# A minibinder for a lamiid ankyrin repeat-containing protein

Our target is an ankyrin repeat-containing protein from lamiids, or possibly one domain of it.

Target sequence: MDRRLWEAAQKGDVHHLQSLIKEVPFLLSTVSLAGSNETPLHIACSGVHLEFAKEIIHLRPEFARELNQDGFSPLHIASANGDIEIVKELLNVDSNLCLVKGKDRRIPLHYAVIKGRGHVMKELLVASPDSAEEVTARGETCLHLAVKNHQFEAFKLLLDNLKDDLLNKKDIQGNTVLHLAVSTKQYEASC

Starting binder: MKLSKEEIREKLRKIFEYARDTGGEYSDAANISDEDIDEEVEAIMSNDDAEEFFEAYLKAYRRSQ

Computed backbone of the complex, before any changes:
């Protein structure tokens, strides 16, 4: 990635971005050949740069589907950070971004649950109700993730929106949500 | 209709005992002591959302019966 583009994205400097594009009109097009890693949109989401993210989405909406080296799409990052405005801008591109699987087959809702981002969870569930039925590579539902990460408000929100049959779904170790509720303290204490 | 805090504690303890007793041999739940159960119950009861957690776990327990 061009060093100046990287710096603009890190700072969220929209004016610098626009100036660079005037100088190098295909600046964002050349990023795509190396772009299975960090894109300017990933960097903007990590830095919570709403106006920069909006400009990149406008110029290169296809960056919204890219996974970085850590297995995160821009929506994964924004969802984990609880950045509701960036989440809304990404969902306006394509609601199917809610189902993009990253590292460990996690979708953006999984990270919103892990981090307890209730407002983002509501947005994601409205845009893609089927997100609630997705499981991780470990067979974990979002309910498993909520209990495992002590996300009490997230757990309540999910119960209001989920089919009852998800309550008894087992992960790959044979644990239901109820089994994890009992055992979670032991895992955290032993770490 | 409304359960007392002590009734909620008792029901939570029973729910967690059930979860411990029904944990598969690959589950760490089977290694949890009575004291660990009491600690988790009190952690929940000290939470402002204790009643909401109780209702969620009671629902899961009923579905597992």
């Amino acid at each position: 990635m061009d060093r100046r583009l990287w710096e603009a994205a890190q700072k969220g400097d929209v004016h610098h971005l626009q100036s660079l594009i005037k100088e190098v009109p295909f600046l964002l097009s050349t990023v795509s050949l190396a772009g299975s890693n960090e894109t300017p949109l990933h960097i903007a989401c990590s830095g919570v740069h709403l106006e920069f993210a909006k400009e990149i989405i406008h110029l290169r909406p296809e960056f919204a589907r890219e996974l970085n080296q850590d297995g995160f799409s821009p929506l994964h990052i924004a969802s984990a950070n609880g950045d509701i405005e960036i989440v809304k801008e990404l969902l306006n591109v394509d609601s199917n971004l809610c189902l993009v699987k990253g590292k460990d087959r996690r979708i953006p809702l999984h990270y919103a649950v892990i981090k307890g981002r209730g407002h983002v969870m509501k947005e994601l569930l409205v845009a893609s109700p089927d997100s609630a039925e997705e499981v991780t590579a470990r067979g974990e539902t979002c309910l498993h993730l909520a209990v495992k990460n002590h996300q009490f408000e997230a757990f309540k929100l999910l119960l209001d929106n989920l089919k009852d049959d998800l309550l008894n779904k087992k992960d790959i170790q044979g644990n239901t949500v109820l089994h994890l509720a009992v055992s979670t303290k032991q895992y955290e204490a032993s770490c | 209709m409304k359960l007392s805090k002590e009734e909620i504690r008792e029901k939570l303890r029973k729910i967690f005992e059930y979860a411990r007793d029904t944990g598969g041999e690959y589950s760490d739940a089977a290694n949890i002591s009575d004291e660990d159960i009491d600690e988790e119950v009190e952690a929940i009861m000290s939470n402002d959302d204790a009643e909401e957690f109780f209702e969620a776990y009671l629902k899961a327990y009923r579905r597992s019966q």

Every structure and outcome here is a computed prediction, with no experiment to confirm it.

## Helices 1 and 3

Upon F16Y, in the binder's helix 1, the complex is predicted to form less readily. Neither the start nor this variant has a pose we can trust, so contacts cannot tell us why. The start remains our baseline.

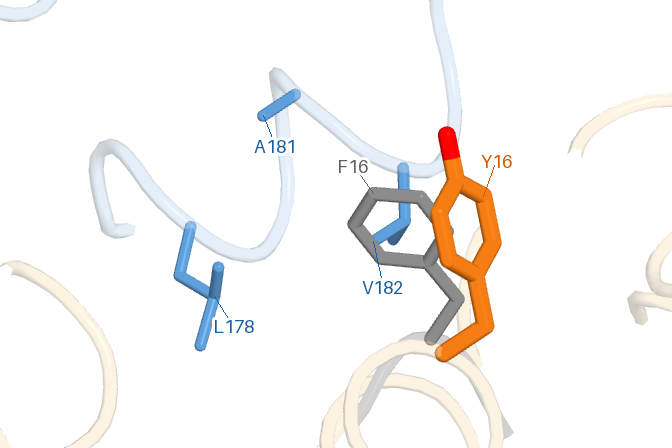
F16Y near target L178, A181 and V182, with the old side chain gray, the new one orange and the target's residues blue. These views use one predicted model apiece and draw its polar contacts as dashes; some don't hold up in repeat predictions, and the text doesn't count them.

Swapping in A60I, in helix 3, gives a stronger predicted binder. We now have a credible pose, with I60 resting against target F155, L159 and L178. Isoleucine probably reaches into this hydrophobic patch as alanine's methyl cannot. A60I enters the baseline.

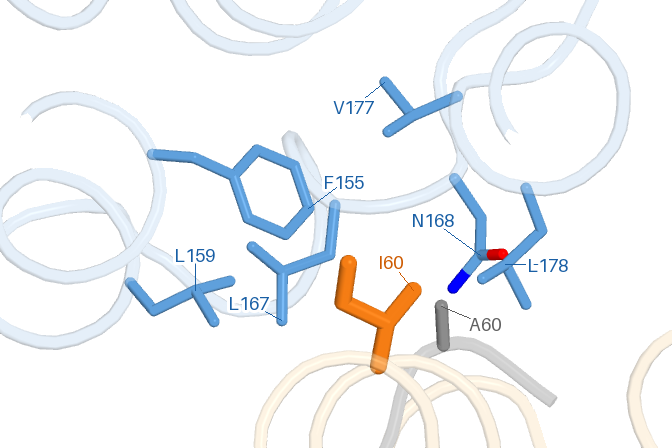
A60I among target F155, L159, L167, N168, V177 and L178.

## Helix 2, the loop after it and other sites

The loop edit N47V makes the binder less sticky in the model. N47 lies against target Y187, while valine finds no lasting partner. Farther off, binder G24 and Y26 lose backbone hydrogen bonds to target G174 and Q173, and binder I32 leaves target H179. Perhaps a branched side chain bends the loop differently and shifts the whole binder. We keep N47.

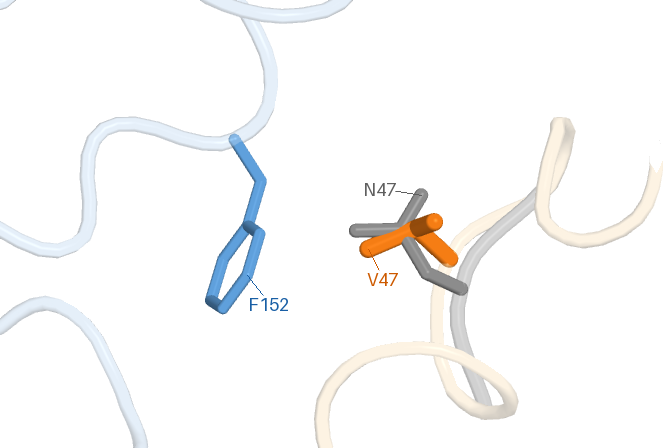
N47V with target F152, the old binder laid onto the new pose.

Upon E40W, in helix 2, the modelled complex forms far less readily. Glutamate rests against target K185; with tryptophan, the pose becomes unreliable. A large ring may fit poorly here, and the baseline stands.

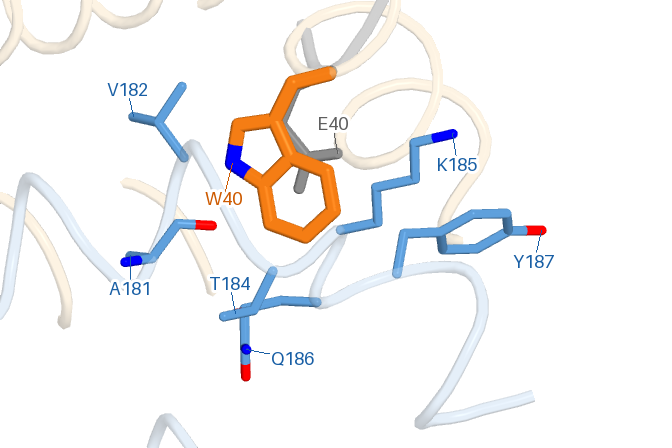
E40W near target K185, Q186 and Y187, the variant laid onto the earlier design's pose.

Swapping in E25G+N47H+Y57L weakens predicted binding. Binder loop residue 25 trades a salt bridge with target K170 for a backbone hydrogen bond to target N175, while H47 still meets target Y187. In helix 3, Y57 covers target F155, L178 and A181, but leucine reaches only L178. Either the lost charge pair or the reduced coverage could matter, and we cannot separate them. We carry none of these forward.

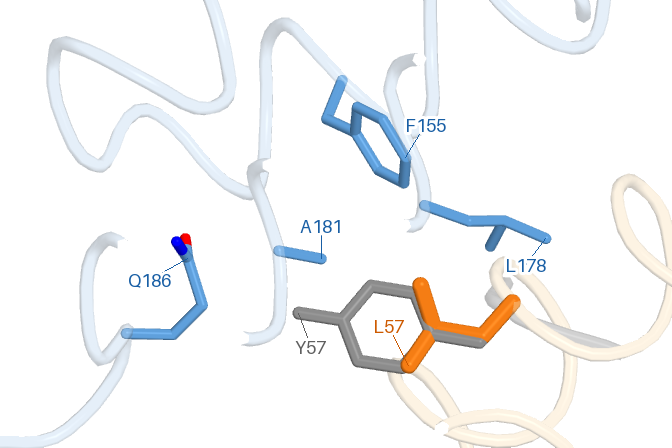
Y57L beside target F155, L178, A181 and Q186.

D28A+E52W+Y57E leaves the binder far less sticky in the prediction, and no dependable pose survives. In the baseline, loop residue D28 only grazes target Q173. E52, in helix 3, lies on target F152 and pairs with K156, despite the like charge of nearby E153. Tryptophan cannot make that salt bridge, and glutamate at 57 would bring charge to a hydrophobic surface. Both are plausible causes, though neither is isolated. The baseline is unchanged.

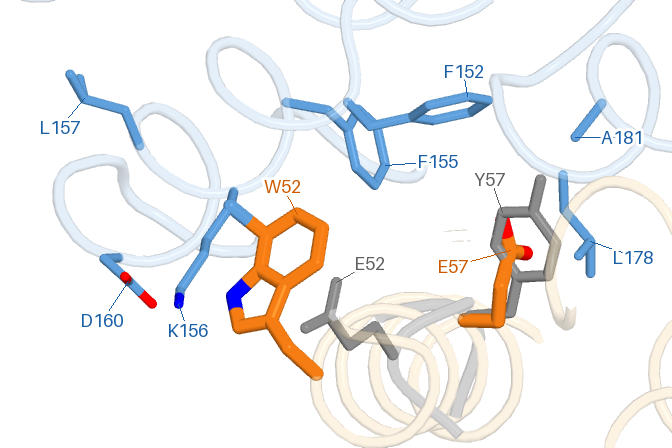
E52W and Y57E with target F152, F155, K156, L178 and A181.

## The loop after helix 1 and its surroundings

Upon G24P, the complex is expected to form more readily. Glycine makes a backbone hydrogen bond to target G174; proline instead nestles against target G174, N175 and H179. Binder A19 now reaches target H179 and V182, and the backbone of binder T22 bonds to H179. Some contacts go, including the bond from binder Y26 to target Q173. Proline likely stiffens the loop in a shape that suits H179, and G24P joins the baseline.

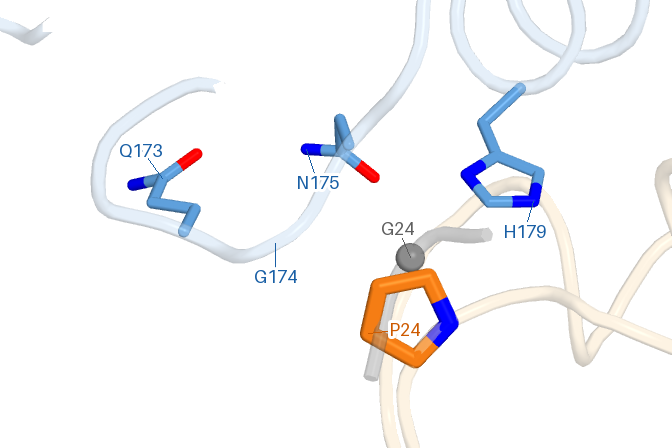
G24P against target Q173, G174, N175 and H179.

Swapping in D28G gives about an equally good predicted binder. Aspartate and glycine both merely brush target S183, so this side chain seems to contribute little. We stay with D28.

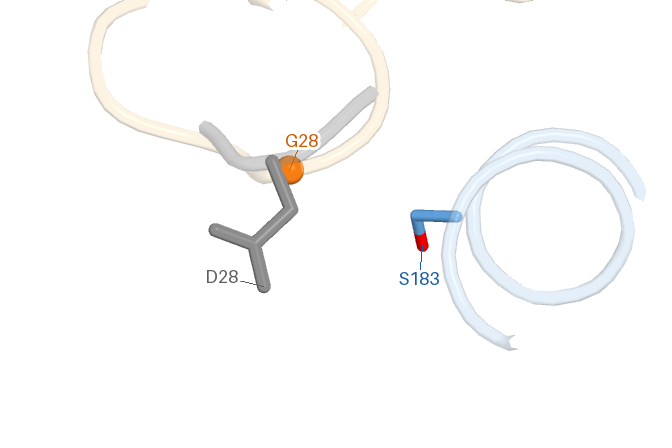
D28G near target S183.

A19I+E52H+K59E makes the modelled binder far less sticky, and the pose is no longer trustworthy. In the baseline, A19 of helix 1 sits against target L178, H179 and V182, where isoleucine may be too large. Histidine at 52 gives up the negative charge facing target K156. K59, in helix 3, touches target L167 and bonds to the backbone of L159, and glutamate cannot donate such a bond. Any of these could be responsible, and all are dropped.

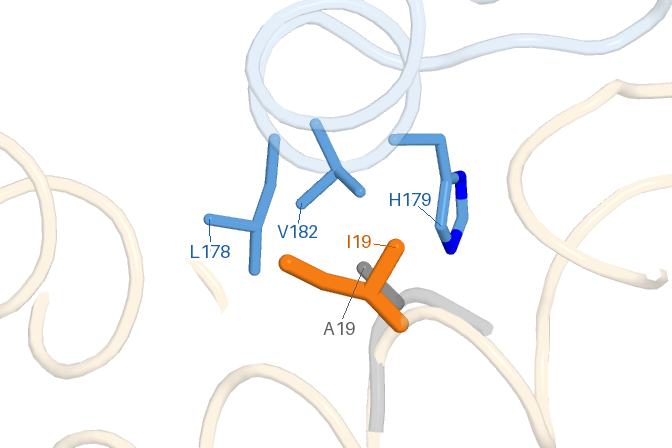
A19I beside target L178, H179 and V182.

Upon G23A+I32M+S64V, the predicted complex forms more readily. Where G23 hardly meets target H179, A23 rests on it and adds a backbone hydrogen bond. Along the loop, M32 keeps isoleucine's contact with target V182 but leaves S183. At the end of helix 3, S64 just skims target N168, whereas valine settles against both L167 and N168. In helix 2, binder E40 and I44 also reach target Y187. Closer packing at several sites may explain the gain, but the credit belongs to the set, which becomes the baseline.

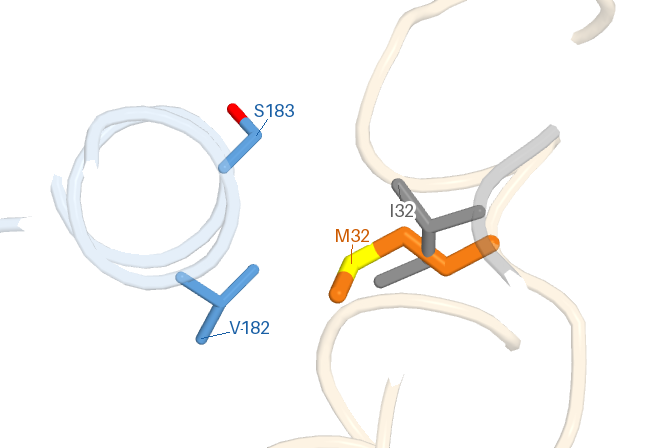
I32M next to target V182 and S183.

Swapping in T22A, at the end of helix 1, gives a far weaker predicted binder. Threonine hydrogen-bonds to target H179 through both backbone and side chain, and alanine keeps only the backbone bond. Binder A23 also loses its bond to H179, and binder N47 its bond to the backbone of target Y187. We can infer that the hydroxyl helps hold this region in place. T22 stays.

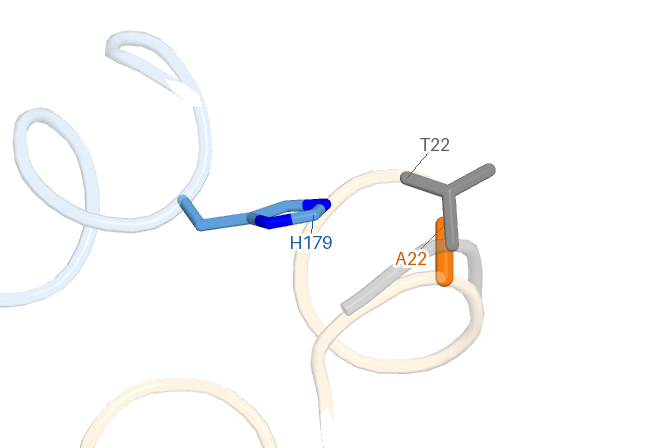
T22A beside target H179.

A23S+P24H+Y57L leaves the binder far less sticky in the calculation. S23 still touches target H179 but lacks alanine's backbone bond to it. H24 keeps target G174 and bonds to the backbone of Q173, yet gives up proline's contacts with N175 and H179. Binder T22 loses its backbone bond to H179 too. Meanwhile, Y57 lies on target A181 and Q186 and bonds to the A181 backbone, whereas leucine only grazes L178 and A181. Both regions appear to loosen, so we cannot blame one edit. The baseline holds.

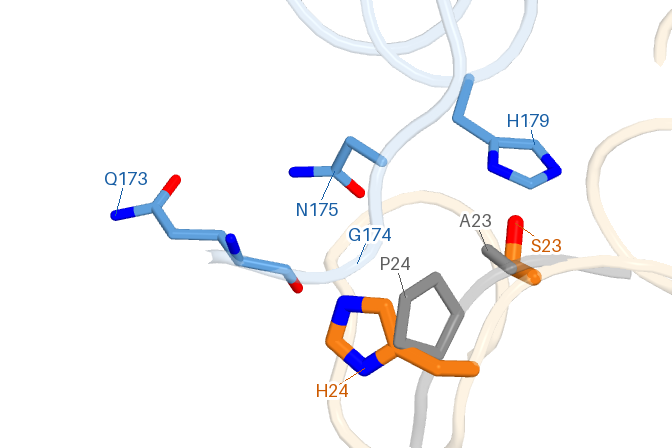
P24H and A23S with target Q173, G174, N175 and H179.

## Side chains along the three helices

Upon E40D, the complex is predicted to form about as readily. The shorter acid leaves target K185 but still touches and hydrogen-bonds to target Y187, suggesting that the K185 contact is dispensable. We retain E40.

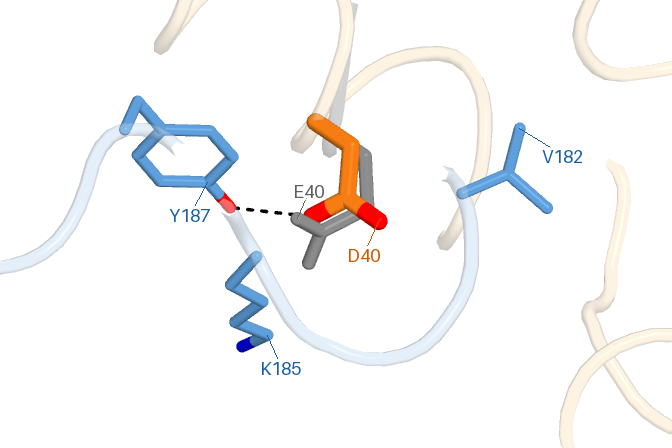
E40D near target V182, K185 and Y187.

Swapping in Y18F, in helix 1, leaves predicted binding about the same. Both rings lie on target L178, so the hydroxyl seems unnecessary. Binder P24 slips off target H179, and binder N47 loses its bond to target Y187, without evident cost. Y18 remains.

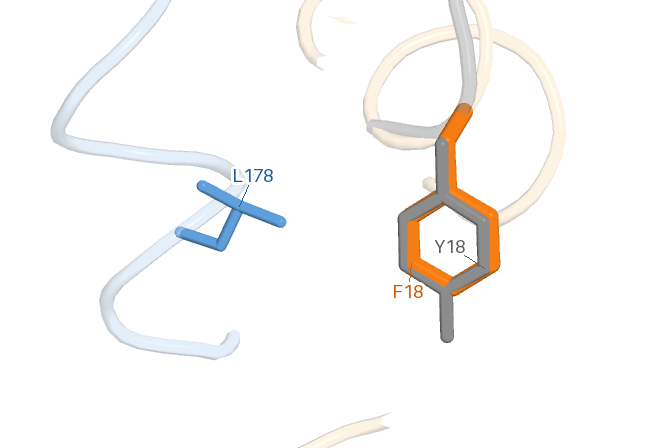
Y18F against target L178.

E52D makes the modelled binder neither clearly more nor less sticky. Aspartate preserves the contact with target F152 and the salt bridge to K156. It no longer crowds the like charge of target E153, but that brings no net benefit. Either acid appears to serve, and we keep E52.

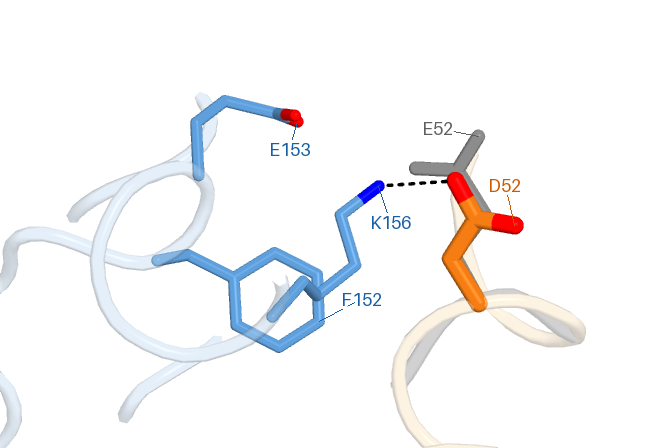
E52D with target F152, E153 and K156.

Upon E40R+I44L+R63M, the computed complex forms about as readily. R40 leaves target Y187, bonds to the backbone of S183 and brings positive charge near K185. L44 rests on Y187 as isoleucine does. In helix 3, M63 still lies against target D164 and L167, but loses arginine's salt bridge to D164 and its bonds to the backbone of L159 and L162. Binder K59 picks up a bond to L159, so gains and losses may cancel. The baseline is unchanged.

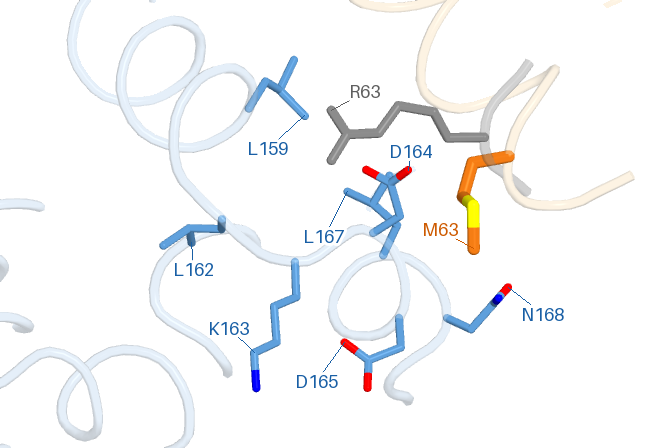
R63M near target L159, L162, D164 and L167.

Swapping in E40W, now on this later baseline, gives a far weaker predicted binder. Tryptophan still touches target K185 and Y187 but loses the hydrogen bond to Y187. Binder Y57 and R63 also lose their bonds to the target's backbone. Since the arginine variant manages without the Y187 bond, the likelier explanation is that a bulky, rigid ring disturbs how the binder sits. We keep E40.

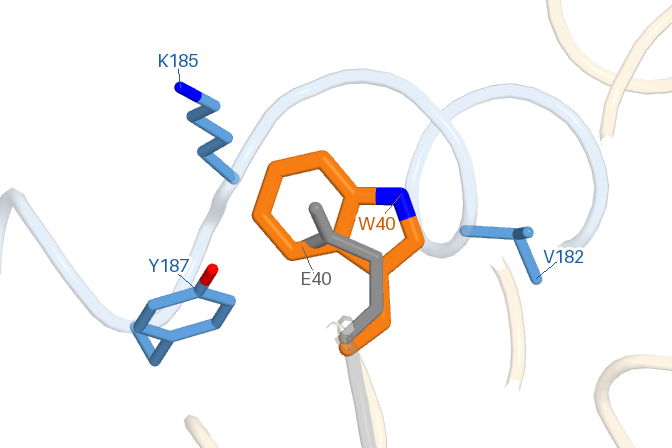
E40W against target V182, K185 and Y187.

## The whole interface

The best design carries G23A+G24P+I32M+A60I+S64V. It is predicted to bind far better than the start, and its modelled interface is confident.

Final binder: MKLSKEEIREKLRKIFEYARDTAPEYSDAANMSDEDIDEEVEAIMSNDDAEEFFEAYLKIYRRVQ

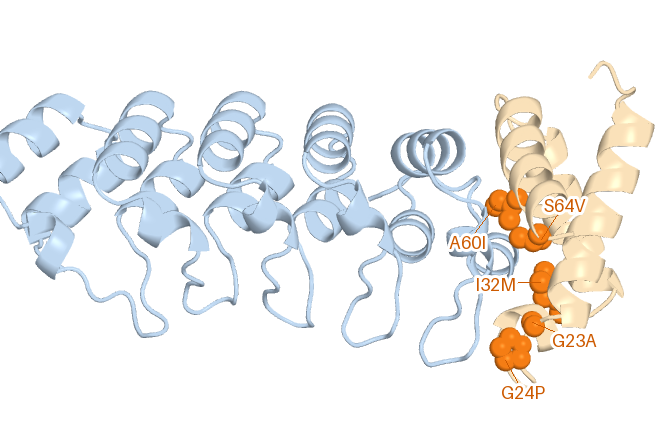
The final complex, with the target pale blue, the binder pale orange and the side chains that differ from the start as orange spheres.

So what does this target want? The predictions favor hydrophobic packing from helix 3, with isoleucine at binder position 60 against target F155, L159 and L178. Binder F53 and A56 cover target F152, and V64 meets target L167. Tyrosine looks preferable at 57, although it is only ever replaced alongside other edits.

Around target H179, they favor threonine's hydroxyl at binder position 22 and proline at 24, accompanied by alanine at 19 and 23. Nearby, either tyrosine or phenylalanine at 18 can cover target L178.

At the edges, they favor an acid at binder position 52 facing target K156, and asparagine over valine at 47. Position 40 accepts glutamate or aspartate beside target Y187, and arginine in at least one combination, while 28 tolerates glycine.

Above all, the predictions advise against tryptophan at 40 and removing the hydroxyl at 22. More tentatively, they disfavor combinations that take away the acid at 52 or the ring at 57.